# Reading an antibody interface on AP endonuclease, one mutant at a time

Our target is an AP endonuclease, shown here as a stretch that may be one domain of it. The binder is an antibody Fv, one heavy and one light variable domain. Numbering runs sequentially along each chain, not by an antibody scheme.

Target sequence: MKINGVELPDLDVLDLEVAEKFEKSLQNINNLKDRSKDMGLSENIRILCTAVFELFNTMFGEGTDRKIFGDKVNLLTCVTALEELVTQMSSRKNELEEKMKKYSPNRATRRNSK

Starting binder, heavy then light: VH: QVQLQESGPGLVKPSETLSLTCTVSGGSISSGGYAWGWIRQPPGKGLEWIGSILGNLLTYYNPSLKSRVTISVDTSKNQFSLKMNSMTAADTAVYYCARLIRRREEGEGPSYLVYFDYWGQGTLVTVSS VL: QSALTQPPSVSGAPGQRVAISCTGSSANIGGYGFVHWYQQLPRTAPKLLIYGNDQRPSGVPDRFSGSQSGTSASLVITGLQPEDEADYFCQSWEDPFFDIVFGTGTKVTVL

Predicted starting complex, target first:
Amino acid sequence: MKINGVELPDLDVLDLEVAEKFEKSLQNINNLKDRSKDMGLSENIRILCTAVFELFNTMFGEGTDRKIFGDKVNLLTCVTALEELVTQMSSRKNELEEKMKKYSPNRATRRNSK
Amino acid sequence: QVQLQESGPGLVKPSETLSLTCTVSGGSISSGGYAWGWIRQPPGKGLEWIGSILGNLLTYYNPSLKSRVTISVDTSKNQFSLKMNSMTAADTAVYYCARLIRRREEGEGPSYLVYFDYWGQGTLVTVSS
Amino acid sequence: QSALTQPPSVSGAPGQRVAISCTGSSANIGGYGFVHWYQQLPRTAPKLLIYGNDQRPSGVPDRFSGSQSGTSASLVITGLQPEDEADYFCQSWEDPFFDIVFGTGTKVTVL
């Protein structure tokens, strides 16, 4: 998958560990976003960008944040990258669910029953 | 074409929780590249963004409302919902659901189109005793 | 917090040209926030009229045009028609949280 122009490995969205890591990381970011509106700009940048760096490193391995973001700590870039990941994870899940409907054993068994 | 339809009570008592549902037809709520939003309009007044949800998970709320608002998705019903706690007379408005386009454009910096392309018809919610 | 400022009303006779201003800030229109416009006919939902500063969706007549410069945007209606009598709202987003901001709205009256 591509995030901020950087190619990253695809994630197995049906793997339990992958799904749990992603959901937990997103919940933390949603909670920090709720708090960040009460903070100054520099605190917002530090807290939210650090959480985004940690999410990418959790999902793809240590050092991934440097591959995507380099040495820059920019809140808009971080939020944009997060949204790209969320969108691609959601789209991949939807594609797999559609495949599973297409090859349903109940539908195939019904057509082939004698 | 995608169509959106709001449903829920037209009358809510002060201090109670508003619960609205938007049903999406002609497309999947799980389609990539789209977010789903709620907007309200008090009678005779302008439009106010309430919040949005991206990828069925990442939520964005208007700072002035965020403590009272929860947006969620039910993919099995192709619906998304709004809950707003502690309603007052000031919350009387027409409530719209809408599809939000979030698309990165080529150019300098992180240029993004962020706009609503399809709107529901709206539902009037009156907060009164 | 931020709202985009629009004139409360503009008017014109049939066939005339009217312009609606939308004034923002460096955090929205002056930054990376594109401007979009919605038409709201009486007793109806808003409808997308212009997106991406100047792009018309399919079905929107070419007498509607948009532009952006600096921290401001403009919607122009040429050849004004009676059915153009409506409220018009501009919309952008504010960095860095993608907070959506609407304009205050402009009532267009056809004389």
């Amino acid at each position: 998958m591509k995030i901020n122009g950087v190619e990253l490995p695809d994630l197995d969205v049906l793997d339990l560990e992958v799904a749990e890591k992603f959901e937990k990381s997103l919940q933390n970011i949603n909670n920090l976003k709720d708090r960040s509106k009460d903070m100054g700009l520099s605190e917002n940048i530090r807290i939210l960008c650090t959480a985004v760096f940690e999410l990418f490193n959790t999902m793809f391995g240590e050092g991934t944040d440097r591959k995507i973001f380099g040495d820059k700590v920019n809140l808009l870039t971080c939020v944009t990258a997060l949204e790209e990941l969320v969108t691609q994870m959601s789209s991949r899940k939807n594609e797999l669910e559609e495949k599973m409907k297409k090859y349903s054993p109940n539908r195939a068994t019904r057509r082939n029953s004698k | 074409q995608v169509q959106l339809q709001e449903s829920g009570p037209g009358l809510v008592k002060p201090s109670e929780t508003l619960s609205l549902t938007c049903t999406v037809s002609g497309g999947s709520i799980s389609s990539g590249g789209y977010a789903w939003g709620w907007i309200r309009q008090p009678p005779g007044k302008g439009l106010e963004w309430i919040g949005s949800i991206l990828g069925n998970l990442l939520t964005y709320y208007n700072p002035s409302l965020k403590s009272r608002v929860t947006i969620s998705v039910d993919t099995s019903k192709n619906q998304f919902s709004l809950k707003m706690n502690s309603m007052t007379a000031a919350d009387t408005a027409v409530y719209y659901c809408a599809r939000l386009i979030r698309r990165r454009e080529e150019g300098e910096g992180p240029s993004y189109l962020v706009y609503f392309d399809y709107w529901g018809q709206g539902t009037l919610v009156t907060v009164s005793s | 917090q931020s709202a985009l400022t629009q004139p409360p009303s503009v008017s014109g006779a049939p066939g005339q040209r009217v312009a609606i201003s939308c004034t923002g800030s460096s955090a929205n229109i002056g930054g990376y926030g594109f401007v979009h416009w919605y038409q709201q006919l009486p007793r109806t939902a808003p409808k997308l009229l212009i997106y991406g500063n100047d792009q018309r969706p399919s079905g929107v007549p070419d007498r509607f045009s948009g532009s952006q410069s600096g921290t401001s945007a403009s919607l122009v209606i040429t050849g004004l028609q009676p059915e153009d009598e409506a409220d018009y709202f501009c919309q952008s987003w504010e960095d860095p949280f993608f907070d959506i901001v609407f304009g205050t709205g402009t009532k267009v009256t056809v004389l």

The target's site is mostly helical. Leu26, Leu41, Leu48, Leu75, Leu76, Val79, Leu82 and Val86 offer greasy surface, while Glu83, Glu84, Lys33, Lys37 and Lys72 bring charge.

In the starting design, heavy Leu57 packs on target Phe22 and Leu26, and its backbone hydrogen-bonds to Asn30. Heavy Leu58 packs on Leu82 and Val86. Heavy Tyr60 and Arg102 both engage Glu83, the Arg through a salt bridge. The light chain's third loop covers Leu75, Leu76, Val79 and Leu48.

Everything said here about binding is computed, structures and outcomes alike; none of it has been measured. Each mutant is built on the current lead and compared with it.

## 1. Heavy Gly55→Asp + heavy Pro110→Ser

Variant heavy Gly55→Asp + heavy Pro110→Ser on the binder: predicted affinity is greatly decreased relative to the current lead, which stays. In the lead, heavy Gly55 only grazes target Val86 and Ser90, while heavy Pro110 packs on Leu76. With both mutations, the model finds no trustworthy placement. Asp is larger and charged, and Ser is less greasy than Pro; either could hurt, and the pair can't say which.

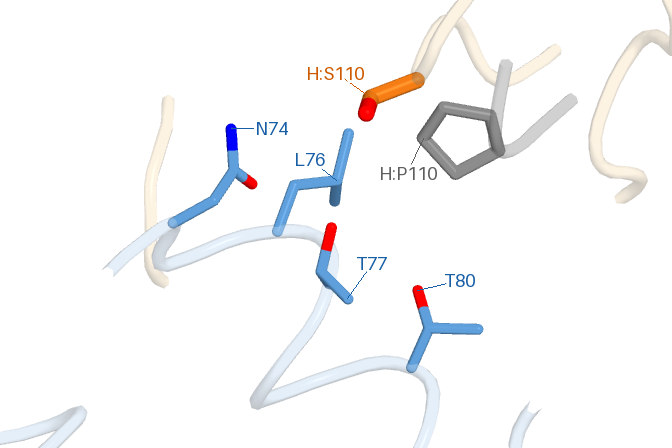
Heavy Pro110→Ser, old side chain gray and new one orange, with target Asn74, Leu76, Thr77 and Thr80 in blue. Throughout, dashed lines are the polar contacts of just the one model drawn; the description keeps to bonds found in a majority of the models.

## 2. Heavy Leu57→Arg + heavy Tyr61→Asp + light Phe97→Ile

As a result of heavy Leu57→Arg + heavy Tyr61→Asp + light Phe97→Ile, much of the affinity toward the target is predicted to be lost, and the current lead stands. Leu57 sits in the heavy chain's second loop against target Phe22 and Leu26. Tyr61 lightly touches Asp34, and light Phe97 packs on Asn44 and Leu48. No dependable pose survives. A charged Arg probably suits that greasy patch badly, though the three mutations aren't separated.

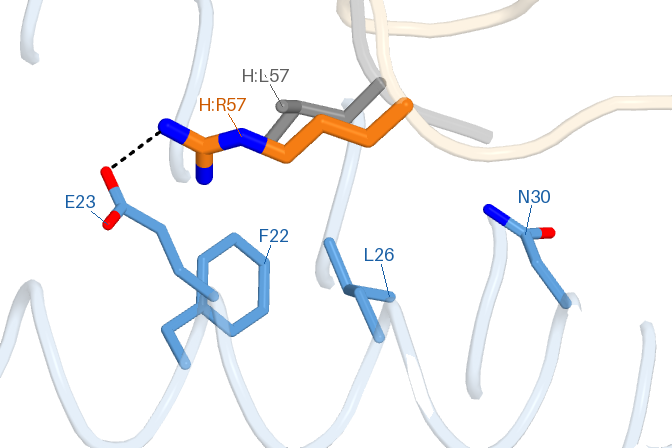
Heavy Leu57→Arg, with target Phe22, Glu23, Leu26 and Asn30.

## 3. Heavy Gly55→Pro

The heavy Gly55→Pro mutant is predicted to show far weaker binding than the current lead, so it is set aside. This one stands alone, so the effect belongs to position 55. The Gly makes only light contact with target Val86 and Ser90, yet with Pro the model can't settle on a docked arrangement. Pro is bulkier and more rigid, which may not suit this part of the second heavy loop.

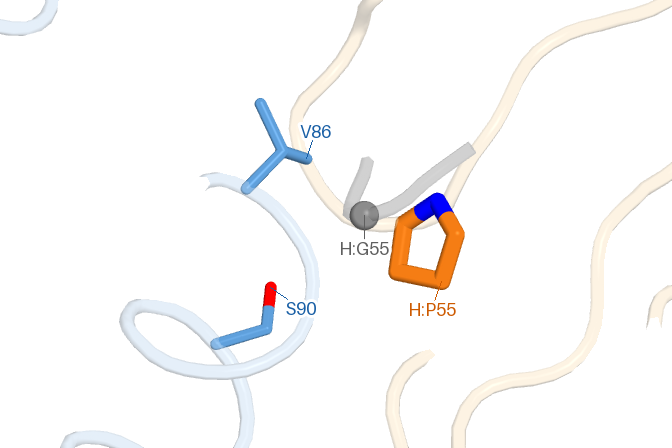
Heavy Gly55→Pro, with target Val86 and Ser90.

## 4. Heavy Gly109→Pro + light Phe98→Leu

Variant heavy Gly109→Pro + light Phe98→Leu → predicted affinity gain, and it becomes the current lead. Heavy residue 109 has no steady target contact before or after. Light Phe98 packs on target Leu76, Val79 and Glu83; Leu keeps the first two and drops the acid. Elsewhere, heavy Arg104 gains a hydrogen bond to Asn4, while heavy Pro110 lets go of Leu76. Perhaps the smaller, still greasy Leu fits better, but the stiffer Pro may matter too.

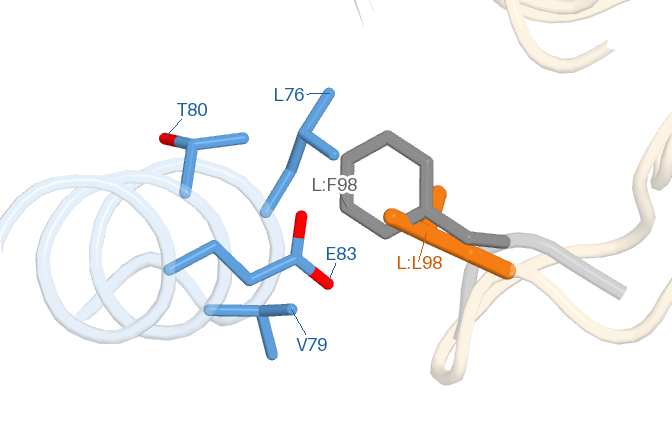
Light Phe98→Leu, with target Leu76, Val79, Thr80 and Glu83.

## 5. Heavy Leu58→Phe + light Leu98→Met

The heavy Leu58→Phe + light Leu98→Met form of the binder is predicted to grip the target less tightly, so the lead is unchanged. Phe58 actually reaches more of the target: Leu26, Asn30, Leu82 and Val86, where Leu packs on Leu82 alone. Light Met98 keeps Val79 but loses Leu76, and heavy Arg104 loses its hydrogen bond to Asn4. Those losses may outweigh the added ring contacts. More touching doesn't automatically mean a better prediction.

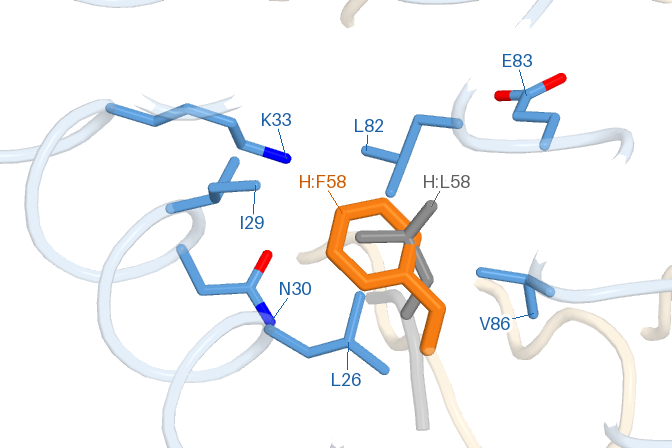
Heavy Leu58→Phe, with target Leu26, Ile29, Asn30, Lys33, Leu82, Glu83 and Val86.

## 6. Heavy Tyr60→Asn + heavy Arg102→Tyr

So, the heavy Tyr60→Asn + heavy Arg102→Tyr mutant versus the current lead: the mutant is predicted to bind much weaker, and the lead holds. Both positions serve target Glu83, Tyr60 by packing and a hydrogen bond, Arg102 by a salt bridge. After the change, no pose can be trusted. Tyr102 has no positive charge to offer the acid, a likely part of the problem, although Asn60 changes at the same time.

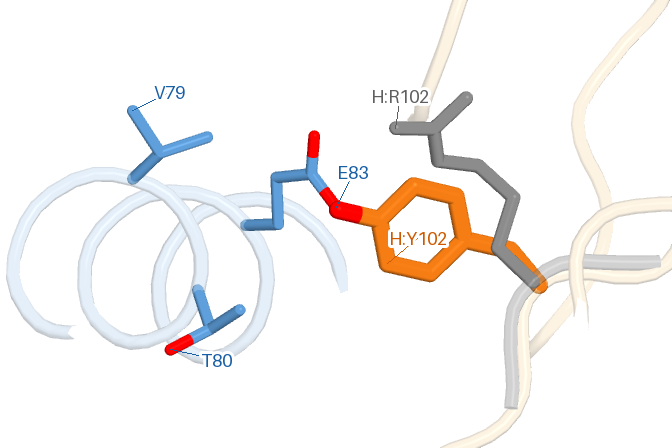
Heavy Arg102→Tyr, the mutant laid onto the earlier design's pose, with target Val79, Thr80 and Glu83.

## 7. Heavy Tyr112→Leu + light Asp95→Gly

Variant heavy Tyr112→Leu + light Asp95→Gly on the binder: predicted affinity is increased relative to the current lead, and this mutant takes its place. Heavy Tyr112 packs on target Thr80 and hydrogen-bonds to Glu83. Leu112 keeps the packing and gives up the hydrogen bond. Light residue 95 has no steady contact either way. Heavy Pro110 now packs on Thr77 and Thr80, so perhaps the smaller Leu makes room for it.

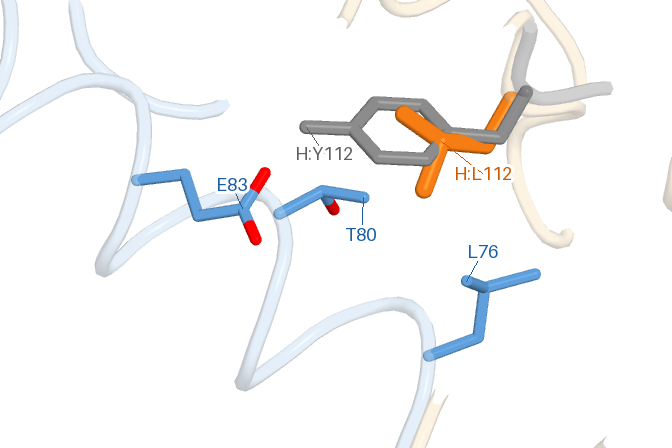
Heavy Tyr112→Leu, with target Leu76, Thr80 and Glu83.

## 8. Heavy Leu58→Phe + heavy Tyr60→Phe

As a result of heavy Leu58→Phe + heavy Tyr60→Phe, much of the affinity toward the target is predicted to be lost; the lead stays. Phe58 again gathers contacts, with target Leu26, Ile29, Asn30, Leu82 and Val86. Phe60 keeps the ring but has no hydroxyl, and the hydrogen bond to Glu83 and the packing on Lys33 both go. The whole pose shifts, and heavy Leu57 slips off Leu26. Losing that polar group is a plausible cause, but Phe58 may share the blame.

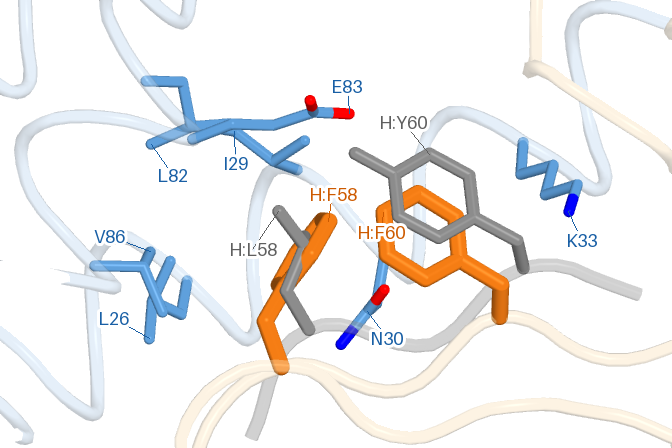
Heavy Leu58→Phe and heavy Tyr60→Phe, with target Leu26, Ile29, Asn30, Lys33, Leu82, Glu83 and Val86.

## 9. Heavy Leu100→Glu + light Gln55→Lys + light Pro96→Gly

The heavy Leu100→Glu + light Gln55→Lys + light Pro96→Gly mutant is predicted to show stronger binding than the current lead, and it is carried forward. Heavy 100 and light 55 have no steady target contact before or after. Light Pro96 packs on target Leu41; Gly96 only brushes Leu41, Asn44, Leu48 and Leu75. The new contacts are on the heavy chain: backbone hydrogen bonds from Ser30 to Asn94 and from Gly55 to Ser90, and Arg104 packing on Thr80. How the mutations produce them, the contacts don't show.

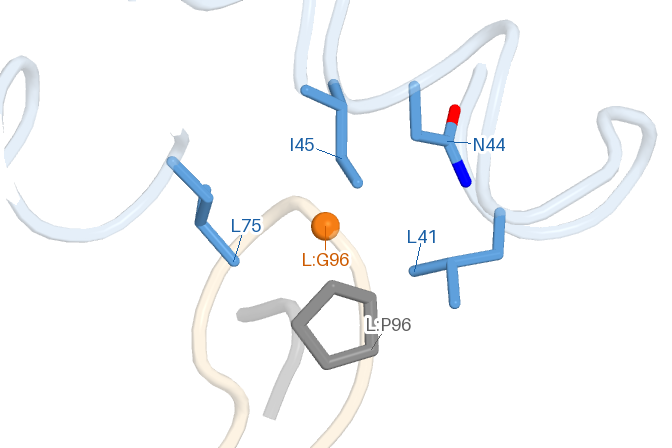
Light Pro96→Gly, with target Leu41, Asn44, Ile45 and Leu75.

## 10. Heavy Leu58→Val + heavy Arg102→Lys

Variant heavy Leu58→Val + heavy Arg102→Lys → large predicted affinity loss, so the lead remains. Val58 trades target Leu82 for Leu26 while keeping Val86. Lys102 retains the positive charge but only skims Glu83, and the salt bridge is gone. The pose shifts, taking heavy Leu57 off Leu26 and heavy Tyr60 off Lys33. Charge alone seems not to be enough at 102, though the shorter Val may contribute.

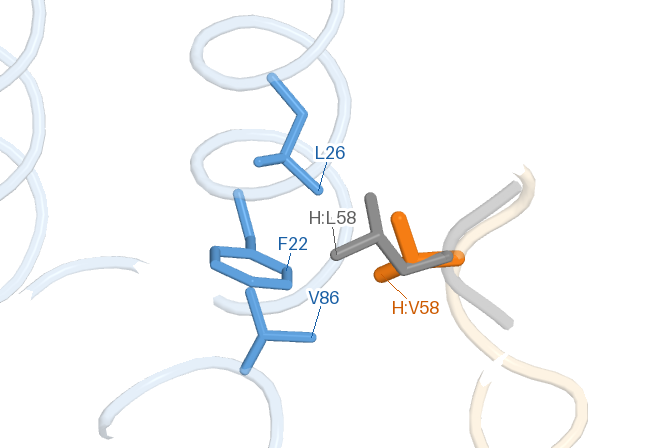
Heavy Leu58→Val, the old binder laid onto the new pose, with target Phe22, Leu26 and Val86.

## 11. Heavy Pro110→Gly + light Gly96→Arg

The heavy Pro110→Gly + light Gly96→Arg form of the binder is predicted to grip the target about as tightly as the current lead, which is kept. Light Arg96 packs on target Leu41 and its backbone hydrogen-bonds to Asn44. Heavy Gly110 gives up Pro's packing on Thr77 and Thr80. Also lost are the Gly55 hydrogen bond to Ser90, heavy Glu108's salt bridge with Lys72 and heavy Pro109's packing on Asn74. Gains and losses may simply offset.

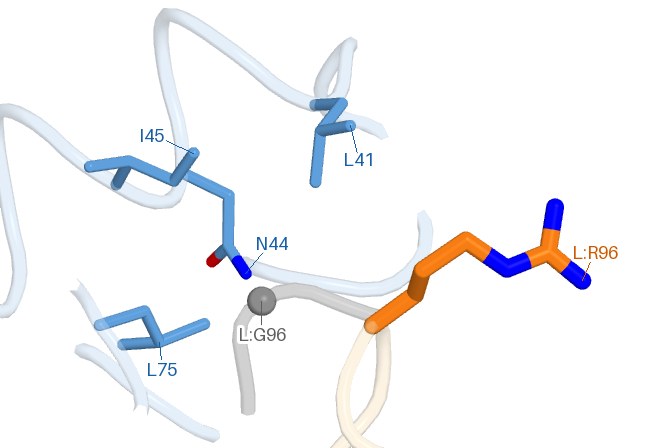
Light Gly96→Arg, with target Leu41, Asn44, Ile45 and Leu75.

## 12. Heavy Tyr60→Leu + heavy Arg104→Gln + heavy Leu112→Val

So, the heavy Tyr60→Leu + heavy Arg104→Gln + heavy Leu112→Val mutant versus the current lead: the mutant is predicted to bind much weaker, and the lead stays put. Tyr60 holds target Lys33 and Glu83, Arg104 holds Asn4 and Thr80, and Leu112 packs on Thr80. With all three replaced, no believable pose emerges. Leu60 can't make a side-chain hydrogen bond to Glu83, which probably hurts, but the shares can't be divided.

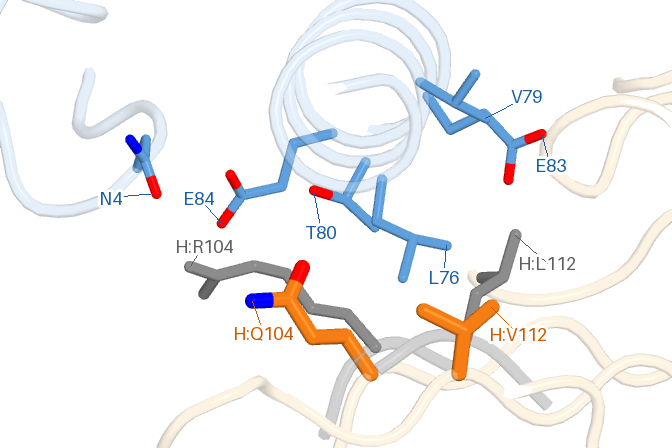
Heavy Arg104→Gln and heavy Leu112→Val, the mutant laid onto the earlier design's pose, with target Asn4, Leu76, Val79, Thr80, Glu83 and Glu84.

## 13. Light Trp93→Phe

Variant light Trp93→Phe on the binder: predicted affinity is increased relative to the current lead, and the mutant replaces it. This is a single mutation, so the gain is its own. Trp93 packs on target Leu76, while Phe93 hardly meets it. In exchange, light Gly96 gains a backbone hydrogen bond to Asn44 and light Phe97 packs on Leu41. The smaller ring may let the rest of the loop settle closer.

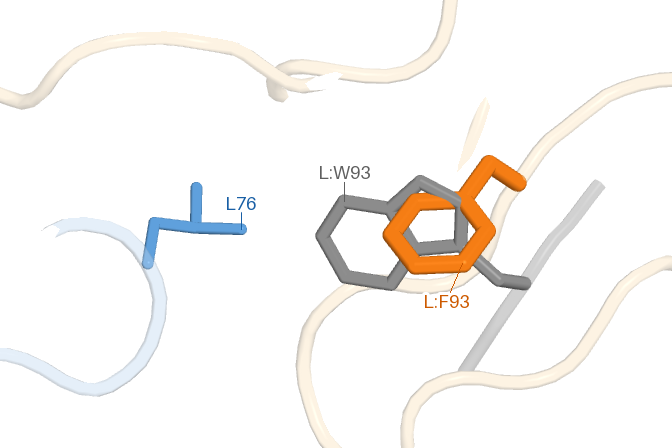
Light Trp93→Phe, with target Leu76.

## 14. Heavy Asn56→Gly + light Gly95→Arg

As a result of heavy Asn56→Gly + light Gly95→Arg, affinity toward the target is predicted to be gained, and this mutant becomes the lead. Heavy 56 has no steady contact before or after. Light Arg95 now packs on target Leu76, where Gly95 barely reached. Yet heavy Ser30 loses its hydrogen bond to Asn94, Arg104 its salt bridge with Glu84, and Pro110 its packing on Thr80. The longer side chain may help, but the contacts don't fully explain the gain.

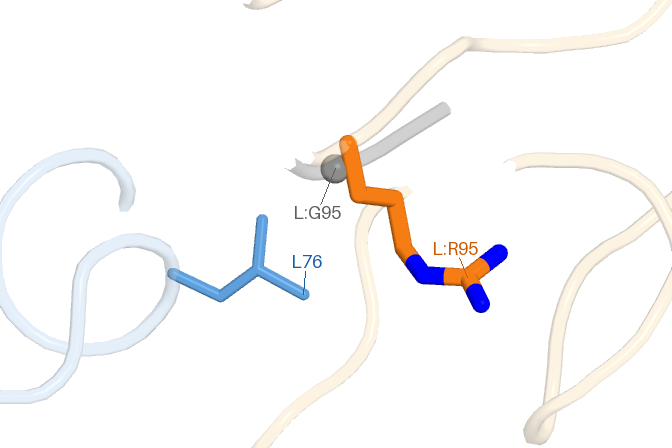
Light Gly95→Arg, with target Leu76.

## What this target wants from a binder

That mutant ends the series as the overall best, predicted to bind far more strongly than the starting design.

Final binder, heavy then light: VH: QVQLQESGPGLVKPSETLSLTCTVSGGSISSGGYAWGWIRQPPGKGLEWIGSILGGLLTYYNPSLKSRVTISVDTSKNQFSLKMNSMTAADTAVYYCAREIRRREEGEPPSLLVYFDYWGQGTLVTVSS VL: QSALTQPPSVSGAPGQRVAISCTGSSANIGGYGFVHWYQQLPRTAPKLLIYGNDKRPSGVPDRFSGSQSGTSASLVITGLQPEDEADYFCQSFERGFLDIVFGTGTKVTVL

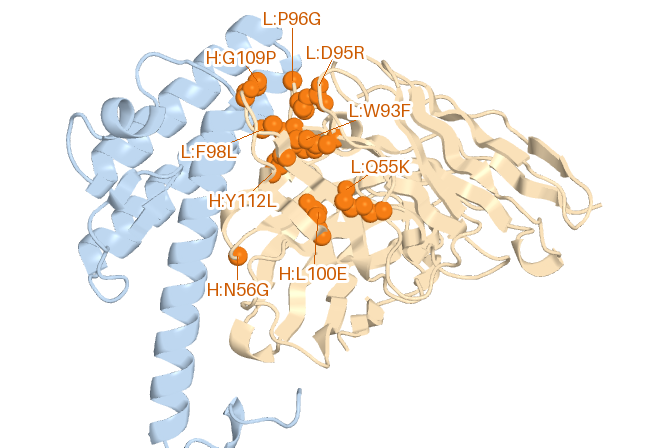
The whole final complex, target pale blue and binder pale orange, with side chains that differ from the start as orange spheres.

In the heavy chain's second loop, the predictions favor Leu57 against target Phe22 and Leu26, and Leu58 against Leu82 and Val86. Arg at 57, and Phe or Val at 58, appear only in losing mutants, always with company. Gly55 should stay small: Pro fails there on its own, and Asp fails alongside another change.

Target Glu83 wants a polar partner and a positive one. Tyr60 supplies the hydrogen bond, and Asn, Phe and Leu all accompany large predicted losses. Arg102 supplies the salt bridge, and neither Tyr nor Lys is seen to keep it. Those tests are all combined, so the case is suggestive but not isolated. At heavy 112, Leu looks good and Val doubtful, again in combinations.

In the light chain's third loop, the predictions favor a moderate fit over sheer bulk. Phe is preferred to Trp at 93, the one clean result in this loop. Leu98 sits in a winning pair, and Met98 in a losing one. Position 96 tolerates Gly, with Arg roughly even in a pair. Arg95 reaches Leu76, and Phe97 spans Leu41 and Asn44.

So the predictions favor keeping Leu on the greasy helix faces, keeping Tyr60 and Arg102 on Glu83, and not crowding Gly55. And don't judge a mutation by how much it touches: Phe58 touches more, yet both pairs that carry it are predicted to lose.